The binding site on this actinomycete protein, which contains a polynucleotide kinase (PNKP) phosphatase domain, poses a mixed chemical problem. Hydrophobic side chains lie among arginines on a largely helical surface, so a binder has to cover nonpolar patches while accommodating the charges beside them.

Target sequence: METKPPAAIFDVDGTLADVSGVRHYVTGDPRKKDFEKFHAAASFAPANTAVVALASQTISEGSTVFVVTSRKERWRFRTAMWLRKWDVPHHYLMMRKDDDDRKDVEVKRDILARIQTHFDVILAVDDNPNVIALWEEKGIPTVVIPGWDASLKSVKHANGRSDD

Starting minibinder, 80 residues: MDEEEEEFEFLYEIADSVIEDISSSGGFSPDSPKDQLQFLARYIKDGKLSPERRAVFGKIYEAFKEEYEEQEELEEYLDQ

In silico complex, binder last:
């Protein structure tokens, strides 16, 4: 009788990494996005130590930890270097293929499907509401890291309109 | 505290900056991790590096190669 080993999925941007200071390079008008500047500056982003501790606890409980990010594969080494810099415990790093320009949720849907061929995914940790909806759709217990909606709503409400 | 780990992290930052500068200059466009490894190998061999820097970049190359090979092995495993 064979059972799939347990696994957990941890997002990077906004989850393991505090990218609040550099997210502006890749939000807003698609034609003005600057992924080169984002990735250069993200090398200096601090880790979210509470999430790093959760990854450590998850491994200590016997789960394989997959870091799963929508960053493209050409940024693999910089991303791996960042994970090492902050001592982020993990077993694998899975990323968006370089020629895949689909939305984050579709990229992560395919990555999840590949992981699930051999692993029982029992936990996801993420901040992006669209990706969180995917994890919930797939019945995966999800830890939501705050900050995504508040950051976007704060920008939109900068005019001080609270009753609208 | 491990002195070798602290020195590795310091020189690692320097190596990352050098790779970024070379990549963004338009001389070589590393579109994939494989192409980046090949570029780094040539830079270590042919670049004007002190023996100390060449040794550090060599360690970084081996770490990147291990990361790349682990991913290739994972992809093959998941495709079974």
């Amino acid at each position: 009788m064979e059972t799939k080993p347990p696994a957990a999925i941890f997002d990077v941007d906004g989850t393991l990494a505090d990218v609040s200071g550099v997210r502006h390079y890749v939000t807003g008008d698609p034609r003005k996005k600057d992924f080169e500047k984002f990735h250069a500056a993200a090398s200096f982003a601090p880790a979210n130590t509470a999430v790093v501790a959760l990854a450590s606890q998850t491994i200590s409980e016997g789960s394989t930890v997959f870091v799963v990010t929508s960053r493209k594969e050409r940024w693999r080494f910089r991303t791996a270097m960042w994970l090492r810099k902050w001592d982020v415990p993990h077993h694998y790093l899975m990323m968006r293929k370089d020629d895949d320009d689909r939305k984050d949720v579709e990229v992560k849907r395919d990555i999840l499907a590949r992981i699930q061929t051999h692993f029982d995914v029992i936990l996801a940790v993420d901040d992006n509401p669209n990706v969180i909806a995917l994890w919930e759709e797939k019945g995966i217990p999800t830890v939501v890291i705050p900050g995504w909606d508040a950051s976007l709503k704060s920008v939109k409400h900068a005019n001080g309109r609270s009753d609208d | 505290m491990d002195e070798e780990e602290e020195e590795f992290e310091f020189l690692y930052e320097i190596a990352d900056s050098v790779i970024e500068d070379i990549s963004s200059s338009g001389g070589f466009s590393p579109d994939s991790p494989k192409d980046q490894l090949q570029f780094l190998a040539r830079y270590i061999k042919d670049g004007k590096l002190s023996p100390e820097r060449r040794a550090v970049f060599g360690k970084i190359y081996e770490a990147f190669k291990e990361e790349y090979e682990e991913q290739e092995e994972l992809e093959e495993y998941l495709d079974q």

Structures and outcomes here all come from computer prediction, with nothing measured at the bench.

At the start, the binder's three helices gather around target Phe77 and Met81, and the end of helix 3 reaches target Arg114 and His118. Each mutant is made from, and compared with, the baseline, meaning the best design so far. Changes are always in the binder.

## Mutant 1

Glu13→Asp, Asp16→Val and Leu78→Val together make predicted affinity much lower. In helix 1, position 13 loses a marginal contact, and Val16 rests against target Arg78 where aspartate formed a salt bridge. In helix 3, Leu78 lay against target Met94, Arg114 and His118, whereas the shorter valine only grazes the histidine. Either the lost charge pair or the lost packing could be responsible.

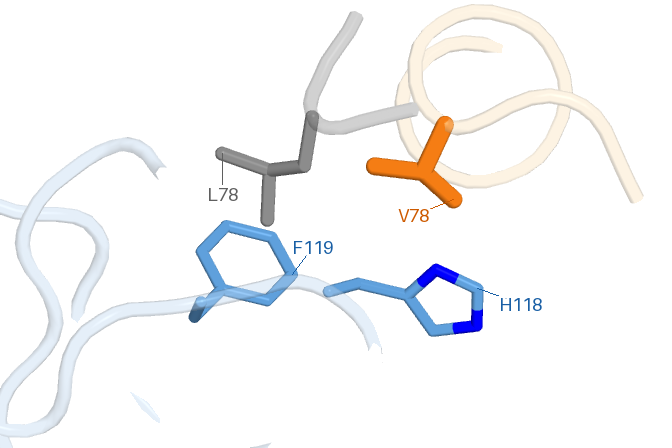
Leu78→Val, with the old binder overlaid on the new pose, the old side chain gray, the new one orange, and target His118 and Phe119 blue. Only one of the repeated predictions is pictured each time, with dashes for its possible hydrogen bonds; the text goes by what most predictions agree on, which may be fewer bonds.

## Mutant 2

With Ser32→Lys, Glu67→His and Leu78→Ile, the design ranks far lower. Lys32, in a loop, finds no steady partner. His67 in helix 3 replaces a salt bridge to target Arg76 with a hydrogen bond. Ile78 keeps target Arg114 and makes a backbone hydrogen bond to target Thr117, but leaves target Met94 and His118, so leucine's shape may matter.

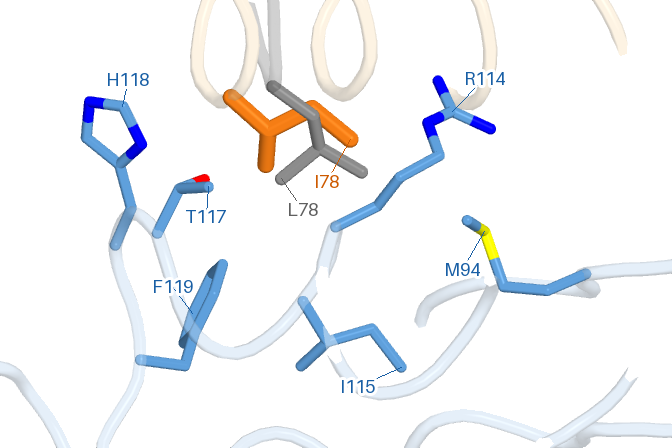
Leu78→Ile among target Met94, Arg114, Thr117 and His118.

## Mutant 3

The helix 3 pair Phe64→Tyr and Tyr68→Trp underperforms in silico. Tyr64 adds contacts with target Arg76 and Ala80, while Trp68 moves from target Phe77 to Arg76. Binder Pro33 and Gln36 also come off that phenylalanine, suggesting that the larger rings disturb how helix 2 sits.

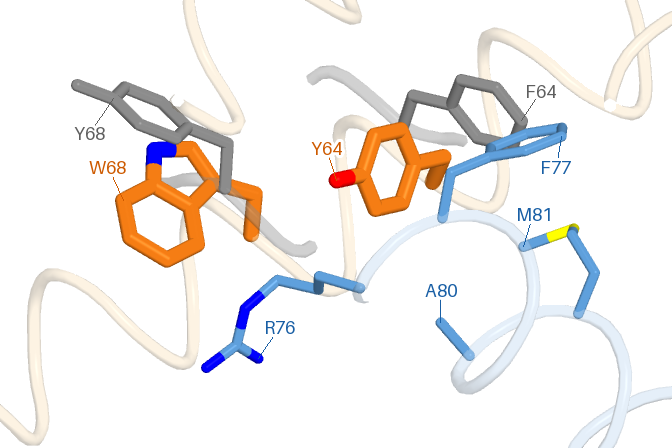
Phe64→Tyr and Tyr68→Trp with target Arg76, Phe77, Ala80 and Met81.

## Mutant 4

Tyr12→Lys leaves predicted affinity about the same and is not kept. This helix 1 position trades packing against target Met81 for target Lys85, and binder Ile19 picks up target Arg78, perhaps balancing the loss.

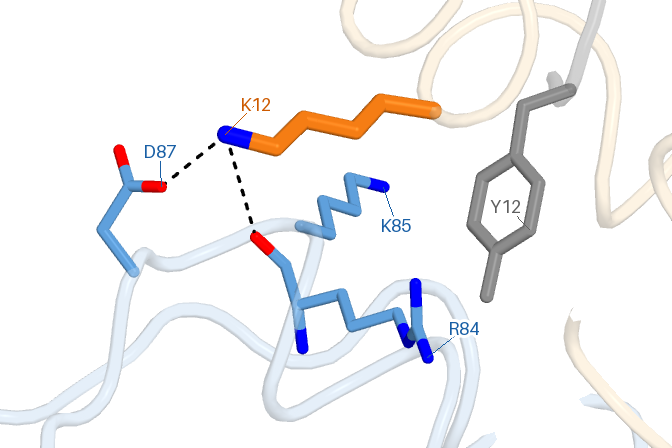
Tyr12→Lys near target Arg84, Lys85 and Asp87, with the old binder overlaid on the new pose.

## Mutant 5

For Glu13→Asp, Asp16→Glu and Leu78→Tyr, the predicted effect is strongly negative. The binder cannot be placed reliably, so contacts offer no explanation. Like the earlier replacements of Leu78, this one comes with other changes and cannot be blamed alone.

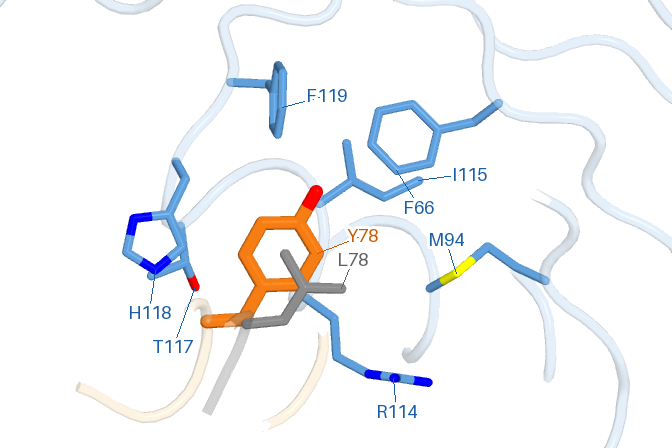
Leu78→Tyr with target Phe66, Met94, Arg114 and His118.

## Mutant 6

Glu9→Asp and Glu13→Pro rank about level with the baseline, which stays in place. Position 9 still only brushes target Lys85, and position 13 gives up a faint contact with target Phe44. Both seem peripheral, although proline usually strains a helix.

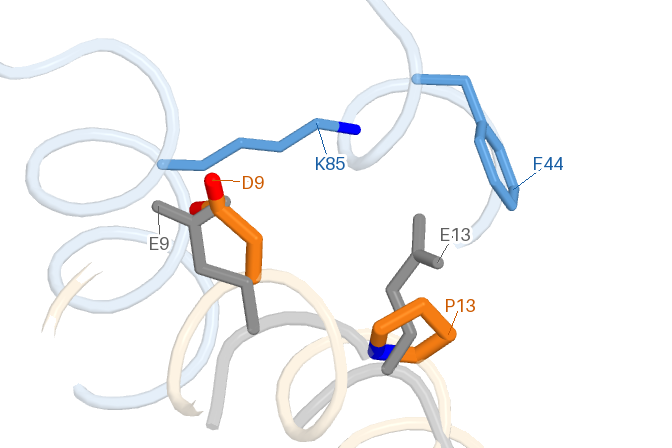
Glu13→Pro and Glu9→Asp with target Phe44 and Lys85.

## Mutant 7

The Pro33→His mutant is predicted to bind more tightly and becomes the baseline. In helix 2, proline lay against target Glu73, Arg76 and Phe77. Histidine instead both packs against and hydrogen-bonds to that arginine, a bond that proline's side chain cannot make. The pose also shifts, bringing binder Leu11 onto target Met81 and binder Ala15 onto target Phe77, so part of the gain may be indirect.

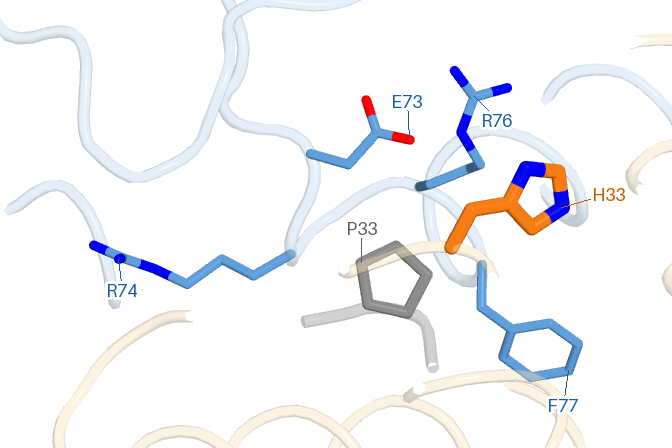
Pro33→His beside target Glu73, Arg74, Arg76 and Phe77.

## Mutant 8

Combining Gly27→Ala, Gln36→Asn and Ile60→Gln lowers predicted affinity sharply. Gln36 in helix 2 hydrogen-bonded to the target backbone at Glu73 and Phe77; asparagine, one carbon shorter, makes no steady contact. In helix 3, Gln60 keeps target Met81 but loses target Phe77 and Arg84. Loop position 27 stays marginal as the pose shifts. Shorter reach and poorer nonpolar cover are both plausible causes.

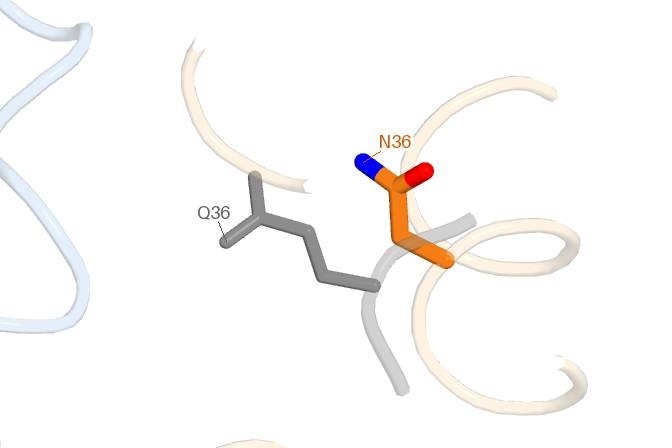
Gln36→Asn, with the old binder overlaid on the new pose and no target residue near enough to draw.

## Mutant 9

Ile19→Val with His33→Ile ranks lower. Ile33 lies against target Arg74, Arg76 and Phe77, but its side chain cannot hydrogen-bond. In the altered pose, position 19 of helix 1 moves from target Arg74 and Trp75 to Arg78. Broader packing may be a poor substitute for histidine's polar contact.

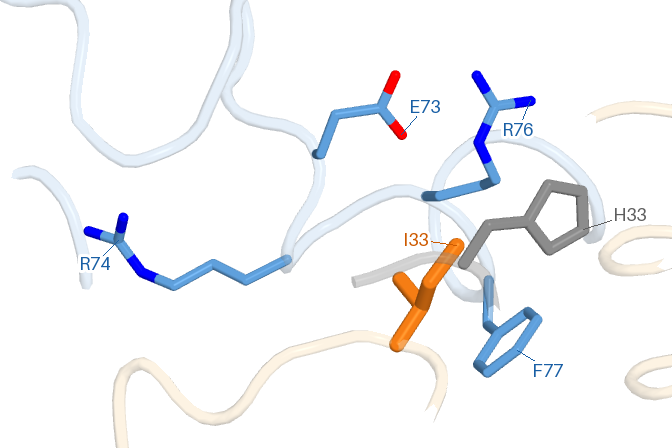
His33→Ile with target Glu73, Arg74, Arg76 and Phe77.

## Mutant 10

The predicted effect of Glu67→Asp is negative. Either side chain merely skims target Ala80, so local contacts do not explain it. Elsewhere, binder Ile22 leaves target Arg74, and binder Leu78 loses its backbone hydrogen bond to target Thr117.

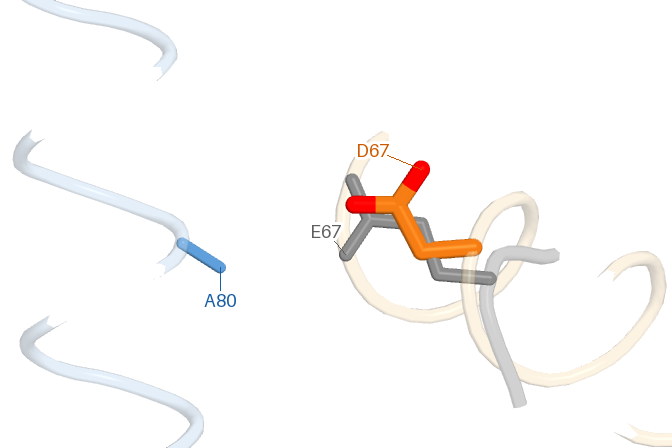
Glu67→Asp next to target Ala80.

## Mutant 11

Lys59→Asn underperforms by a wide margin in silico. Neither residue at this helix 3 position has a steady target partner. Binder Ala15, Ile19 and Ile22 lose contacts with target Arg78, Trp75 and Arg74, respectively, which hints at an indirect effect of unclear origin.

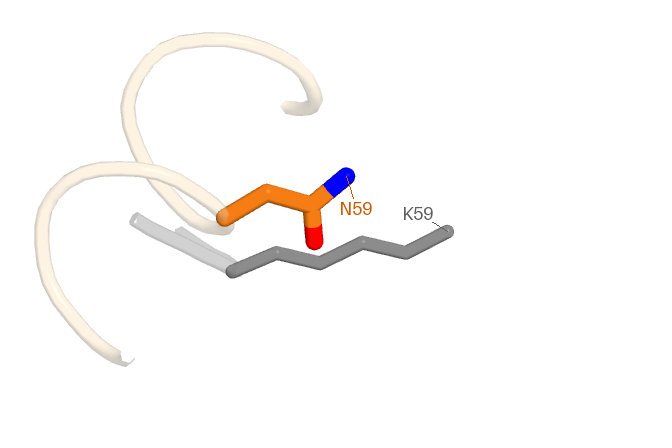
Lys59→Asn, with no target residue close enough to show.

## Mutant 12

Carrying Asp16→Asn and Gln36→Met, the design is predicted to bind much more weakly. The salt bridge to target Arg78 becomes a hydrogen bond. Met36 rests on target Phe77 but cannot repeat glutamine's bonds to the target backbone, and the pose moves. Either polar loss could account for the drop.

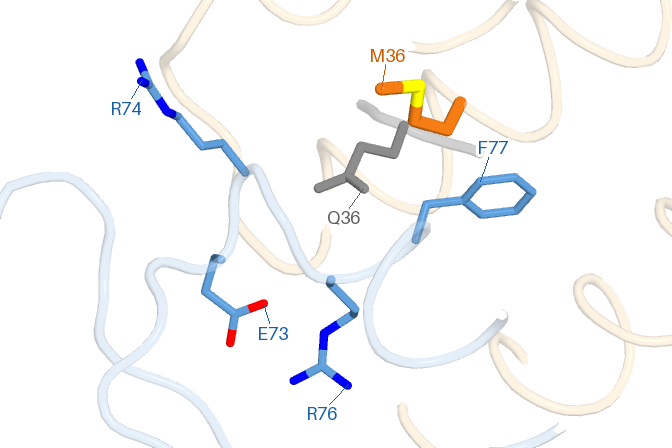
Gln36→Met near target Glu73, Arg74, Arg76 and Phe77.

## Mutant 13

His33→Ile alone ranks far lower. Isoleucine still touches target Arg76, but the hydrogen bond is gone. Since proline also lacks that bond and ranks below histidine, polar chemistry probably matters here. The milder fall of mutant 9 suggests that Val19 partly compensates there.

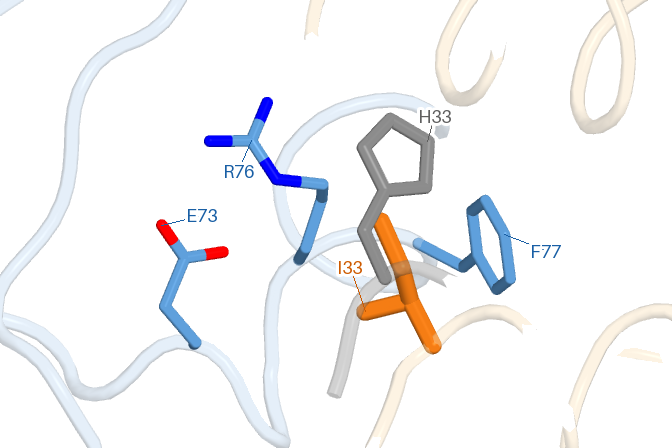
His33→Ile beside target Glu73, Arg76 and Phe77.

## Mutant 14

Together, Leu11→Ile, Lys59→Asn and Ile60→Tyr give higher predicted affinity, and all are carried forward. Ile11 in helix 1 covers target Phe77 as well as Met81. Tyr60 leaves that phenylalanine but stays against target Met81 and Arg84, both suitable partners for an aromatic ring. Asn59 only grazes target Arg84. Because it is unfavorable alone, the gain probably depends on Ile11, Tyr60 or both.

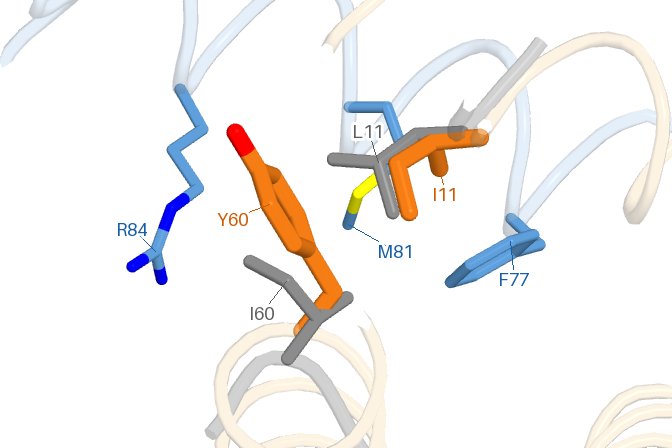
Ile60→Tyr and Leu11→Ile with target Phe77, Met81 and Arg84.

## Mutant 15

Ile19→Val plus Tyr68→Ile outperforms the baseline in silico and replaces it. Val19 keeps target Arg74 and adds target Trp75. Tyr68 had no steady contact in the outgoing baseline, and Ile68 just reaches target Arg76. Binder Phe8 and Tyr12 gain target Arg84 and Trp82, respectively. Valine may let helix 1 settle better, though this pair does not isolate its effect.

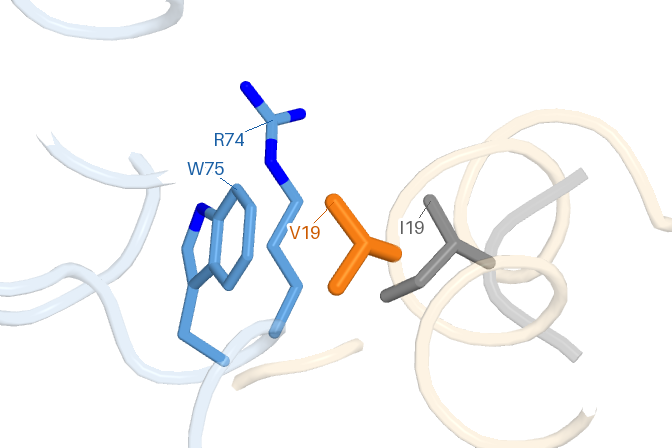
Ile19→Val beside target Arg74 and Trp75.

## Mutant 16

Ala63→Leu and Tyr77→Leu have a roughly neutral predicted effect and are not retained. In helix 3, Leu63 makes fuller contact with target Arg84, while Leu77 stays against target His118 but loses the backbone hydrogen bond to it. Gain and loss may cancel.

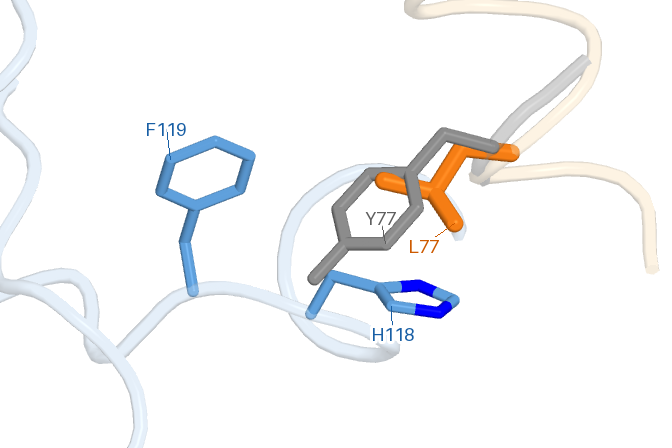
Tyr77→Leu with target His118 and Phe119.

## What the target favors

The best design is mutant 15, which ranks far higher than the start and has a confidently predicted interface. It carries Leu11→Ile, Ile19→Val, Pro33→His, Lys59→Asn, Ile60→Tyr and Tyr68→Ile.

Final sequence: MDEEEEEFEFIYEIADSVVEDISSSGGFSPDSHKDQLQFLARYIKDGKLSPERRAVFGNYYEAFKEEIEEQEELEEYLDQ

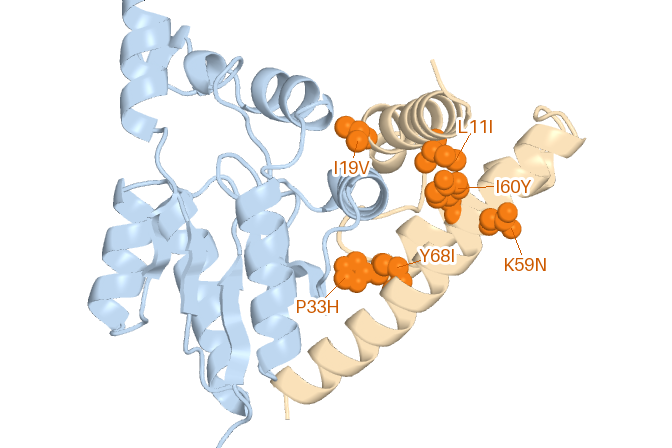
The final complex, with the target pale blue, the binder pale orange, and side chains that differ from the start as orange spheres.

The predictions favor nonpolar and aromatic cover over target Phe77 and Met81, supplied by binder Ile11, Tyr12, Ala15, Leu40, Phe57, Tyr60 and Phe64. A compact valine at binder position 19 appears to suit target Arg74 and Trp75. Binder Leu74, Tyr77 and Leu78 cover another patch around target His118 and Phe119.

Around these patches, the predictions favor polar side chains of the right reach. The clearest case is binder His33, which hydrogen-bonds to target Glu73 and Arg76 in the final model. Binder Gln36 bonds to the target backbone, and binder Asp16 pairs with target Arg78, though both were changed only in combinations. Further binder acids meet target Arg84, Lys85 and Arg114.

The predictions argue against isoleucine or proline at binder position 33, shortening Glu67, and introducing Asn59 on its own. With less certainty, they also disfavor neutralizing Asp16, replacing Gln36 or Leu78, and enlarging the rings at positions 64 and 68 together.